# Side-chain swaps in a nanobody against toxin CcdB

A helical phenylalanine near the C-terminus of CcdB, a bacterial toxin that poisons DNA gyrase, is the landmark of this site, ringed by side chains of the starting nanobody. All structures and outcomes here are a model's predictions, not laboratory measurements.

Target sequence: MQFIVYQYKRASHYKMFVDVQSDIVETPKRRMVIPLIESHHLSEKVNKTLFPLIRIDSEDYRLMTTELSSVPAEVIGEAIADLGDYADEIKDAINLMFWGI

Starting nanobody: QVQLQESGGGLVQAGGSLRLSCAASGRILIIVISGWYRQAPGKEREFVATISWDGDTYYADSVKGRFTISRDNAKNTVYLQMNSLKPEDTAVYYCAALIILEAEDPDGISRAQLYWGQGTQVTVSS

Modelled complex:
Amino acid sequence: MQFIVYQYKRASHYKMFVDVQSDIVETPKRRMVIPLIESHHLSEKVNKTLFPLIRIDSEDYRLMTTELSSVPAEVIGEAIADLGDYADEIKDAINLMFWGI
Amino acid sequence: QVQLQESGGGLVQAGGSLRLSCAASGRILIIVISGWYRQAPGKEREFVATISWDGDTYYADSVKGRFTISRDNAKNTVYLQMNSLKPEDTAVYYCAALIILEAEDPDGISRAQLYWGQGTQVTVSS
Repeated sequence: MQFIVYQYKRASHYKMFVDVQSDIVETPKRRMVIPLIESHHLSEKVNKTLFPLIRIDSEDYRLMTTELSSVPAEVIGEAIADLGDYADEIKDAINLMFWGI
Repeated sequence: QVQLQESGGGLVQAGGSLRLSCAASGRILIIVISGWYRQAPGKEREFVATISWDGDTYYADSVKGRFTISRDNAKNTVYLQMNSLKPEDTAVYYCAALIILEAEDPDGISRAQLYWGQGTQVTVSS
């Protein structure tokens, strides 16, 4: 579901990701996602609009927008959080990645 | 492998109209964002318009109200309707798209990548 954070079922460099796929886009057995990492792994000097800060259960994460990808449905694990309140920030980050070219 | 192919450029009188098309071909899963940039001789490339996967559009101030971006998802094609053209609109217009392919990955993950068309010349004479 869009803006839901899921755990990866398989071993991955990232632990979790947010689903950003719109309901109007159909991709059989795949989802469009952006990984999250713990905020301390990312330099404080990075563009905060491109890599927004996301708080989940009192922990700070960064949206790794440049890693926007598709993943097979088989790797989607348990739902962890709902980032619906971050929808605008997430969309702005994706747009900034394109405009910054 | 992806190709972006622009068409619809040409010579037009000031006040006229053109419609640019950009068709994307290849094993495309999703076009995340597509849009148009332009570059006039001796100037830096500038943003013109975008349309995102959810249908949101954005325009440079210099073209608002004159240009309209739209898409046909069935054809993987984005359009730029350019009305009320001015000599200042003279440029090479480039299609660009952020695309996720159907490509098979070792992990099954396919990262979005940026693709550019070859450009199409638009010349607006006074």

Numbering is sequential along each chain, with no antibody scheme, making that phenylalanine target F98. Each round swaps binder residues in the working design, the best so far, which is initially the starting nanobody.

Round 1. For I30R+L114A, we expect much weaker binding than the working design's. In CDR1, I30 rests against target V25 and M32, whereas arginine keeps only M32. In CDR3, shortening L114 gives up target F98 and I101. Binder L98 gains target M97, but binder L29 and W53 lose target T27 and S22, respectively. Reduced nonpolar packing is the likely cost, and both swaps are dropped.

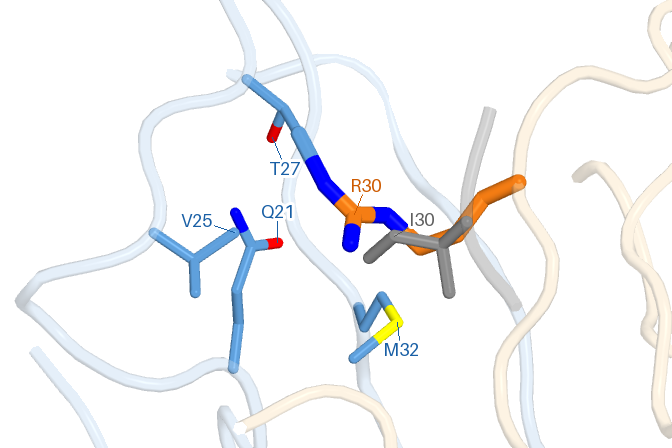
I30R near target V25, T27 and M32, with the old side chain gray, the new one orange and target residues blue. These views use one predicted model apiece and draw its polar contacts as dashes; a bond that most other predictions lack is treated as absent in the text.

Round 2. The model estimates that A96S+I109V sharply diminishes binding. Within CDR3, A96 lies against target F98, while I109 only grazes target R30 and the S69–V71 strand. The variant cannot be placed reliably and is discarded. A hydroxyl may be poorly accommodated beside the phenyl ring, although the two swaps are not separated.

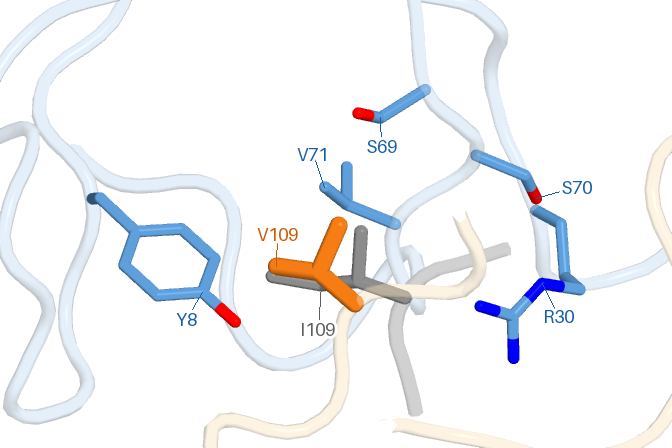
I109V beside target R30, S69, S70 and V71.

Round 3. Computed for I30V+A112T: far weaker binding, with no dependable structure. Binder I30 contacts target V25 and M32, and A112 in CDR3 both nestles against target L68 and shares a backbone hydrogen bond with it. Valine may shorten the first residue's reach, and branched threonine may crowd the backbone pairing. The working design stands.

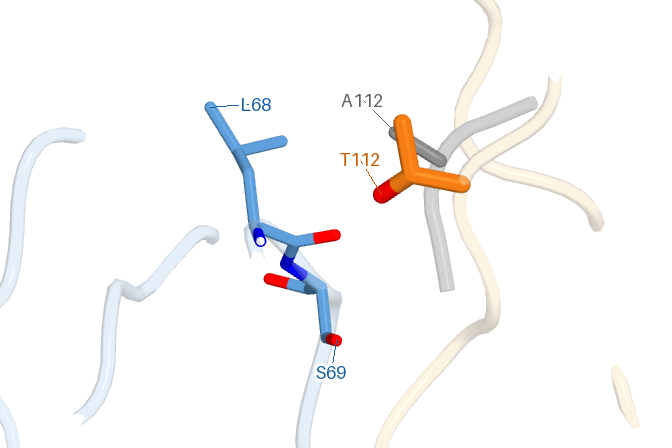
A112T, overlaid on the earlier design's pose, with target L68 and S69.

Round 4. The Y58F+A112Y variant is expected to bind much more weakly than the working design. Y58 in CDR2 leans on target W99, and phenylalanine removes only its hydroxyl. Tyrosine at binder position 112 adds considerable bulk beside target L68, making it the likelier cause, though the model finds no convincing arrangement to confirm this. Neither swap is kept.

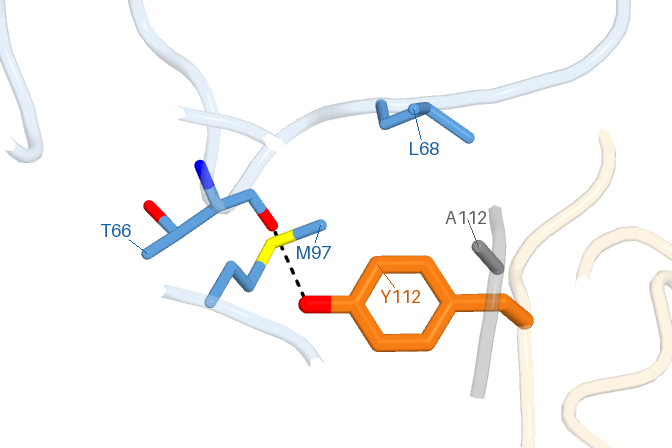
A112Y among target T66, L68 and M97.

Round 5. By the model's estimate, L98D+I100L greatly reduces binding. In CDR3, L98 brushes target M97 and F98, and I100 fits against target M32, L68 and S69. Aspartate would bring a charge to a nonpolar patch, while leucine shifts a branch point. Either could disturb the fit, but the new contacts are unresolved. The pair is dropped.

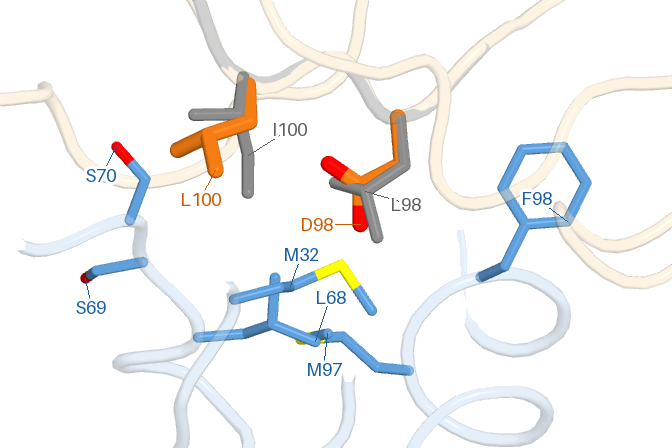
L98D+I100L, overlaid on the earlier design's pose, with target M32, L68, S69, M97 and F98.

Round 6. The computation for L29D+I33M gives tighter binding. In CDR1, L29 lies along target T27 and R30, whereas aspartate forms a salt bridge with R30 and a hydrogen bond to target S70. Methionine at binder position 33 covers target I94, N95 and F98, as isoleucine does. Binder L98 also settles against target F98, and binder P106 gains a backbone hydrogen bond to target R30. Charge pairing plausibly helps, but neither swap is tested alone. Both enter the working design.

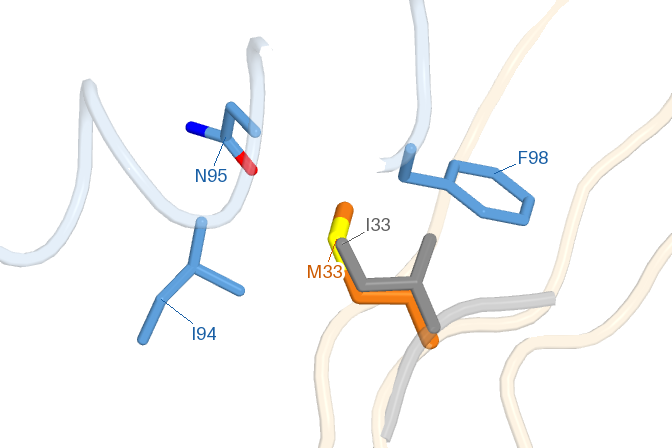
I33M against target I94, N95 and F98.

Round 7. For G35I+A103G, we expect binding far below the working design's. G35 in CDR1 sits just within reach of target F98, and A103 in CDR3 skims target R30. Isoleucine may not fit the space glycine leaves, and a new glycine may loosen CDR3. No trustworthy complex emerges, and the swaps are set aside.

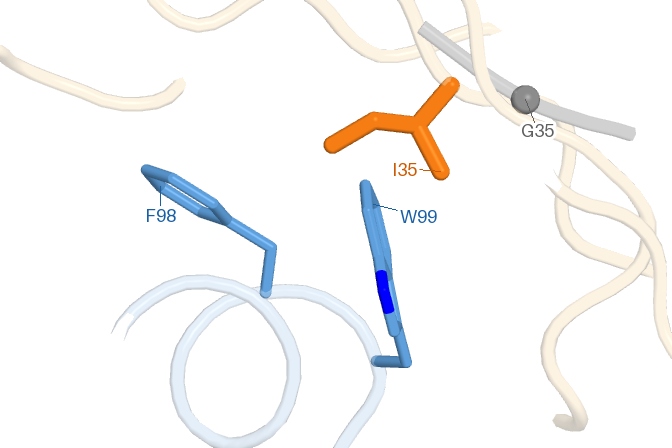
G35I near target F98 and W99.

Round 8. The model estimates that S34T+S110E severely weakens binding. S34 in CDR1 has only marginal contact with target F98, while S110 in CDR3 pairs its backbone with that of target S70. Glutamate could in principle keep this bond, and the variant's placement is uncertain, so the contacts do not explain the loss. Both serines stay.

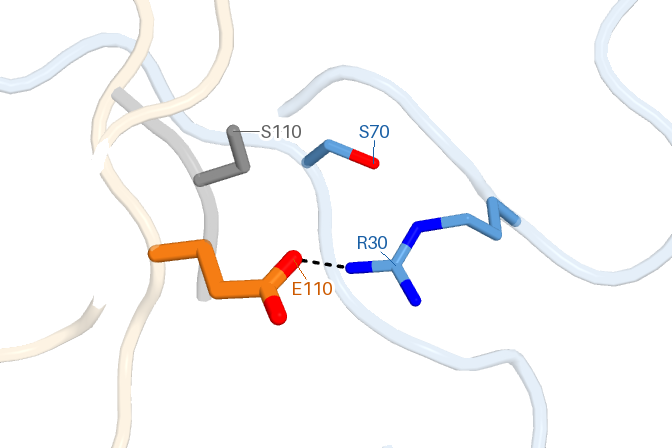
S110E beside target R30 and S70.

Round 9. Computed for M33W+R111Y: much weaker binding, without a settled orientation. Binder M33 lies on target I94, N95 and F98, where tryptophan may be too large. R111 in CDR3 hydrogen-bonds to the backbone of target T66 and forms a salt bridge with target E67, which neutral tyrosine cannot reproduce. The working design is unchanged.

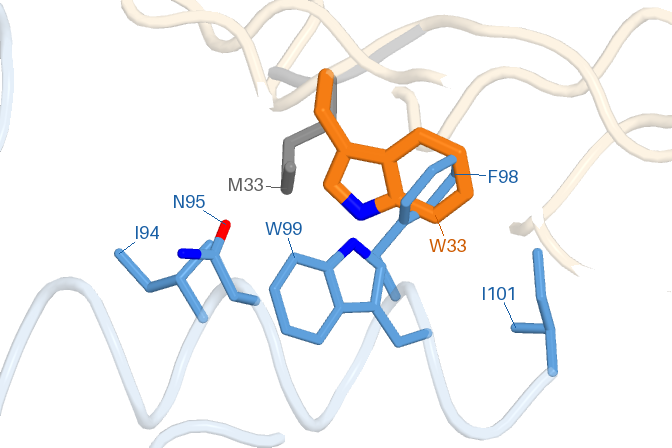
M33W, overlaid on the earlier design's pose, with target I94, N95 and F98.

Round 10. For M33I+S52D, we expect stronger binding than the working design's. The restored isoleucine meets the same target residues as methionine. In CDR2, S52 has no lasting contact, but aspartate forms a salt bridge with target K91. Binder W53 and D54 also close against that lysine, and D54 gains a hydrogen bond to target Q2, while binder L98 loses target F98. The added negative charge is the likelier contributor, though it is not isolated. Both swaps are carried forward.

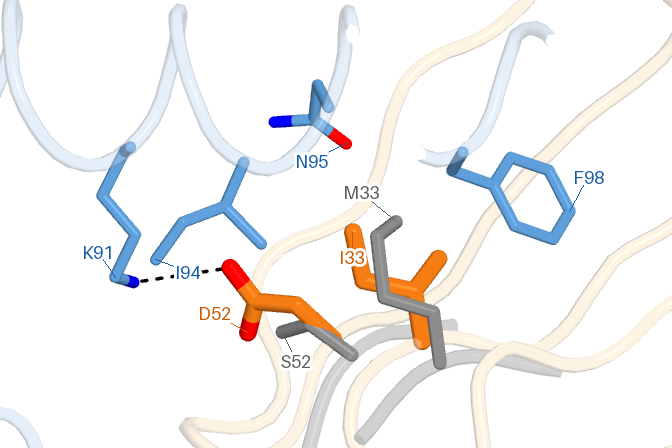
M33I+S52D with target K91, I94, N95 and F98.

Round 11. The model indicates that V32F+I33V greatly diminishes binding. V32 in CDR1 touches target M32 and L68, and phenylalanine additionally reaches target V20 and I94. However, valine at binder position 33 keeps only target F98, losing I94 and N95, and binder W53 loses target M32. The new ring may disrupt more packing than it supplies, or valine may be too short. Neither is retained.

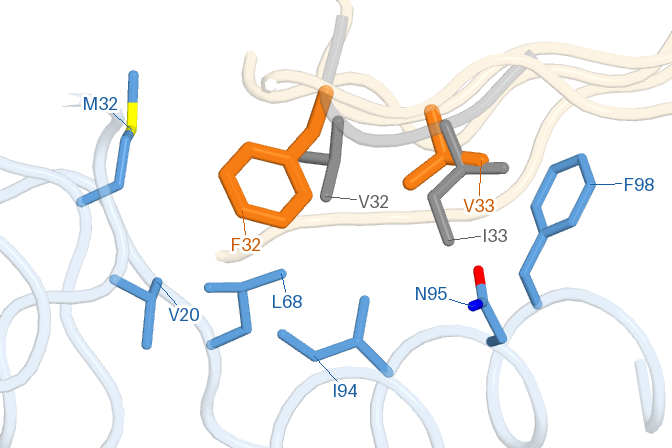
V32F+I33V among target V20, M32, L68, I94, N95 and F98.

Round 12. The computation for Y58N+I100L gives far weaker binding and no reliable geometry. Binder Y58 by now lacks a persistent target contact, whereas I100 sits against target M32, S69 and S70. Together with round 5, this suggests that isoleucine's shape matters here, although I100L never appears alone. The variant is discarded.

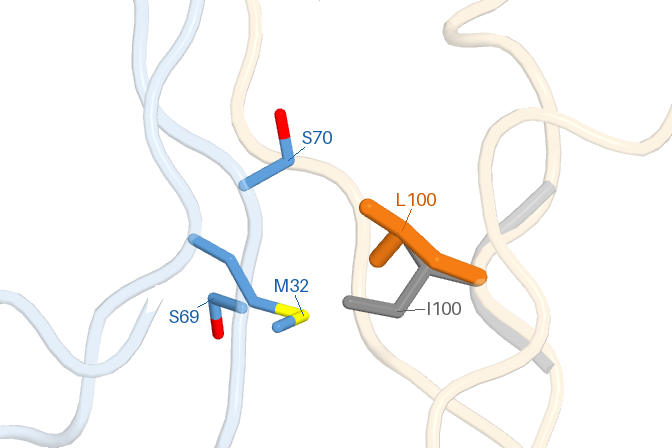
I100L beside target M32, S69 and S70.

Round 13. For D29L+R111P, we expect binding on par with the working design's. Leucine trades the polar bonds to target R30 and S70 for packing against T27 and R30. Proline gives up the bonds to target T66 and E67 and only skims L68 and S69. Binder I30 regains target V25, while binder L98 loses target M97. These salt bridges therefore seem dispensable, unless the swaps offset each other. The working design keeps D29 and R111.

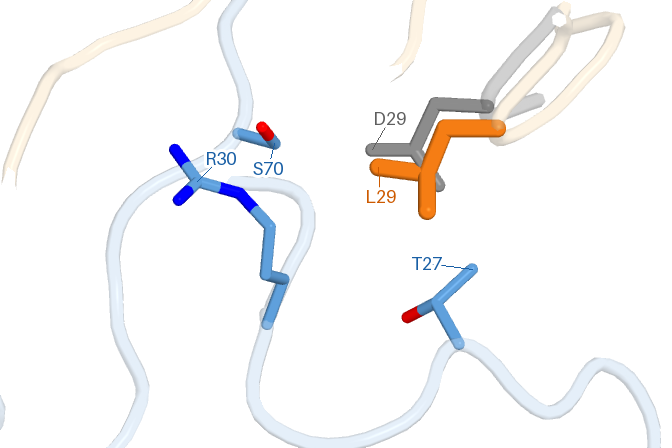
D29L near target T27, R30 and S70.

Round 14. The model estimates that D107G+I109Y cuts binding steeply. In CDR3, D107 makes glancing contact with target R10 and P72, and I109 rests on target V71. Glycine may make the loop too flexible, or tyrosine may crowd the target strand, but the complex is too uncertain to tell. Both swaps are dropped.

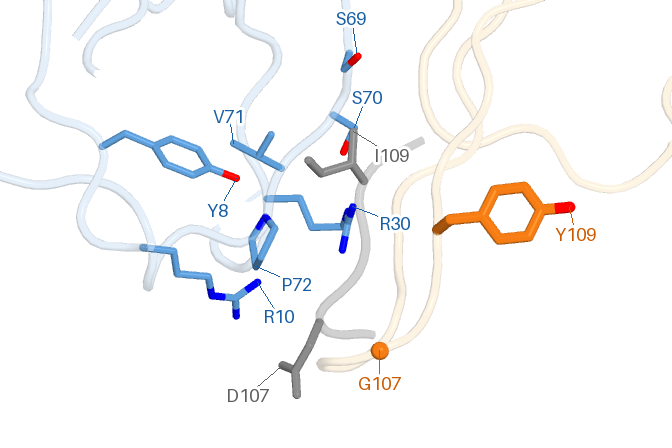
D107G+I109Y, overlaid on the earlier design's pose, with target R10, V71 and P72.

Round 15. Computed for I33Y+I109T: much weaker binding, with the nanobody's position undetermined. Tyrosine may overfill the space binder I33 occupies against target I94, N95 and F98, as suspected for tryptophan. Threonine offers target V71 a smaller, more polar partner than binder I109. Both isoleucines stay.

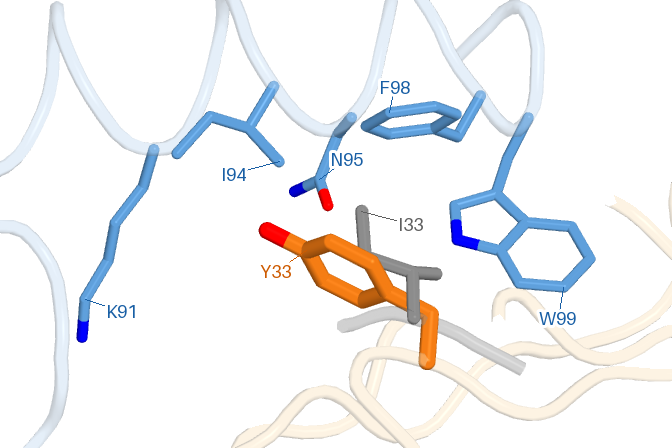
I33Y among target K91, I94, N95, F98 and W99.

Round 16. For I33V+A112Y, we expect far weaker binding than the working design's. No credible structure results, but valine at binder position 33 loses target I94 and N95 in round 11, and tyrosine may again obstruct the backbone pairing of binder position 112 with target L68. Neither swap is adopted.

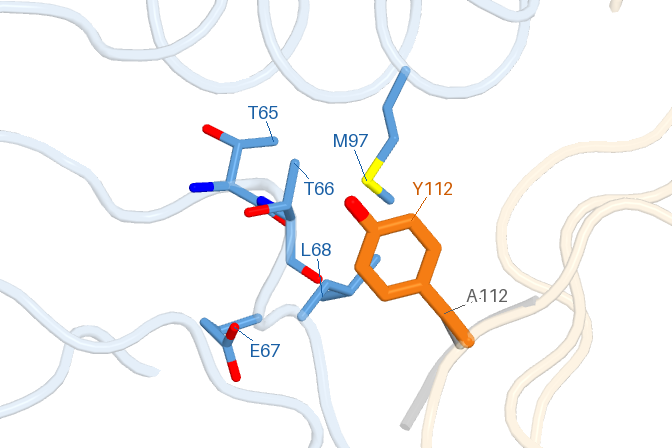
A112Y, overlaid on the earlier design's pose, with target T66, E67, L68 and M97.

The best design overall comes from round 10 and differs from the start by L29D+S52D. Its predicted binding is far stronger than the starting nanobody's, with moderate confidence in the modelled interface.

Final nanobody: QVQLQESGGGLVQAGGSLRLSCAASGRIDIIVISGWYRQAPGKEREFVATIDWDGDTYYADSVKGRFTISRDNAKNTVYLQMNSLKPEDTAVYYCAALIILEAEDPDGISRAQLYWGQGTQVTVSS

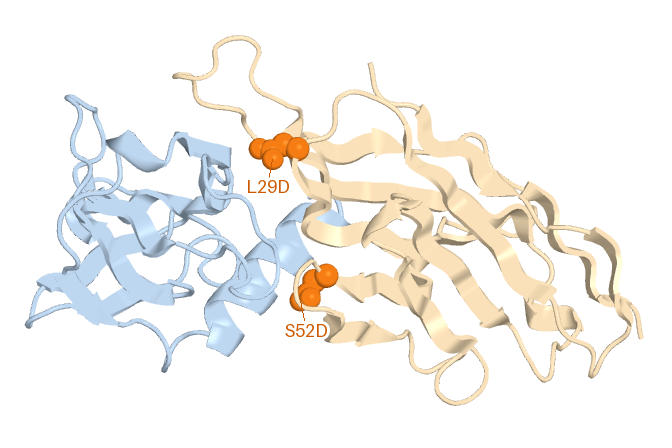
The final complex, with the target pale blue, the binder pale orange and the side chains changed by L29D+S52D as orange spheres.

The predictions favor a closely fitted nonpolar core. Binder I33, Y37, T50, A96 and L114 surround target F98, and binder F47 meets target W99. Binder I30, V32, W53 and I100 cover target M32. In CDR3, S110 and A112 pair their backbones with target S70 and L68. Around this core, acidic side chains suit the target's basic ones: binder D52, D54 and D56 engage target K91, and binder D29 engages target R30, although D29L is tolerated alongside R111P.

Within the binder, the predictions favor isoleucine or methionine at 33, isoleucine at 30, 100 and 109, and small residues at 35, 96 and 112. They argue against aromatic bulk at 32, 33, 109 or 112, against trimming nonpolar contacts, and against polar groups at 96 or 98. Because every round pairs two swaps, these preferences at single positions remain inferences.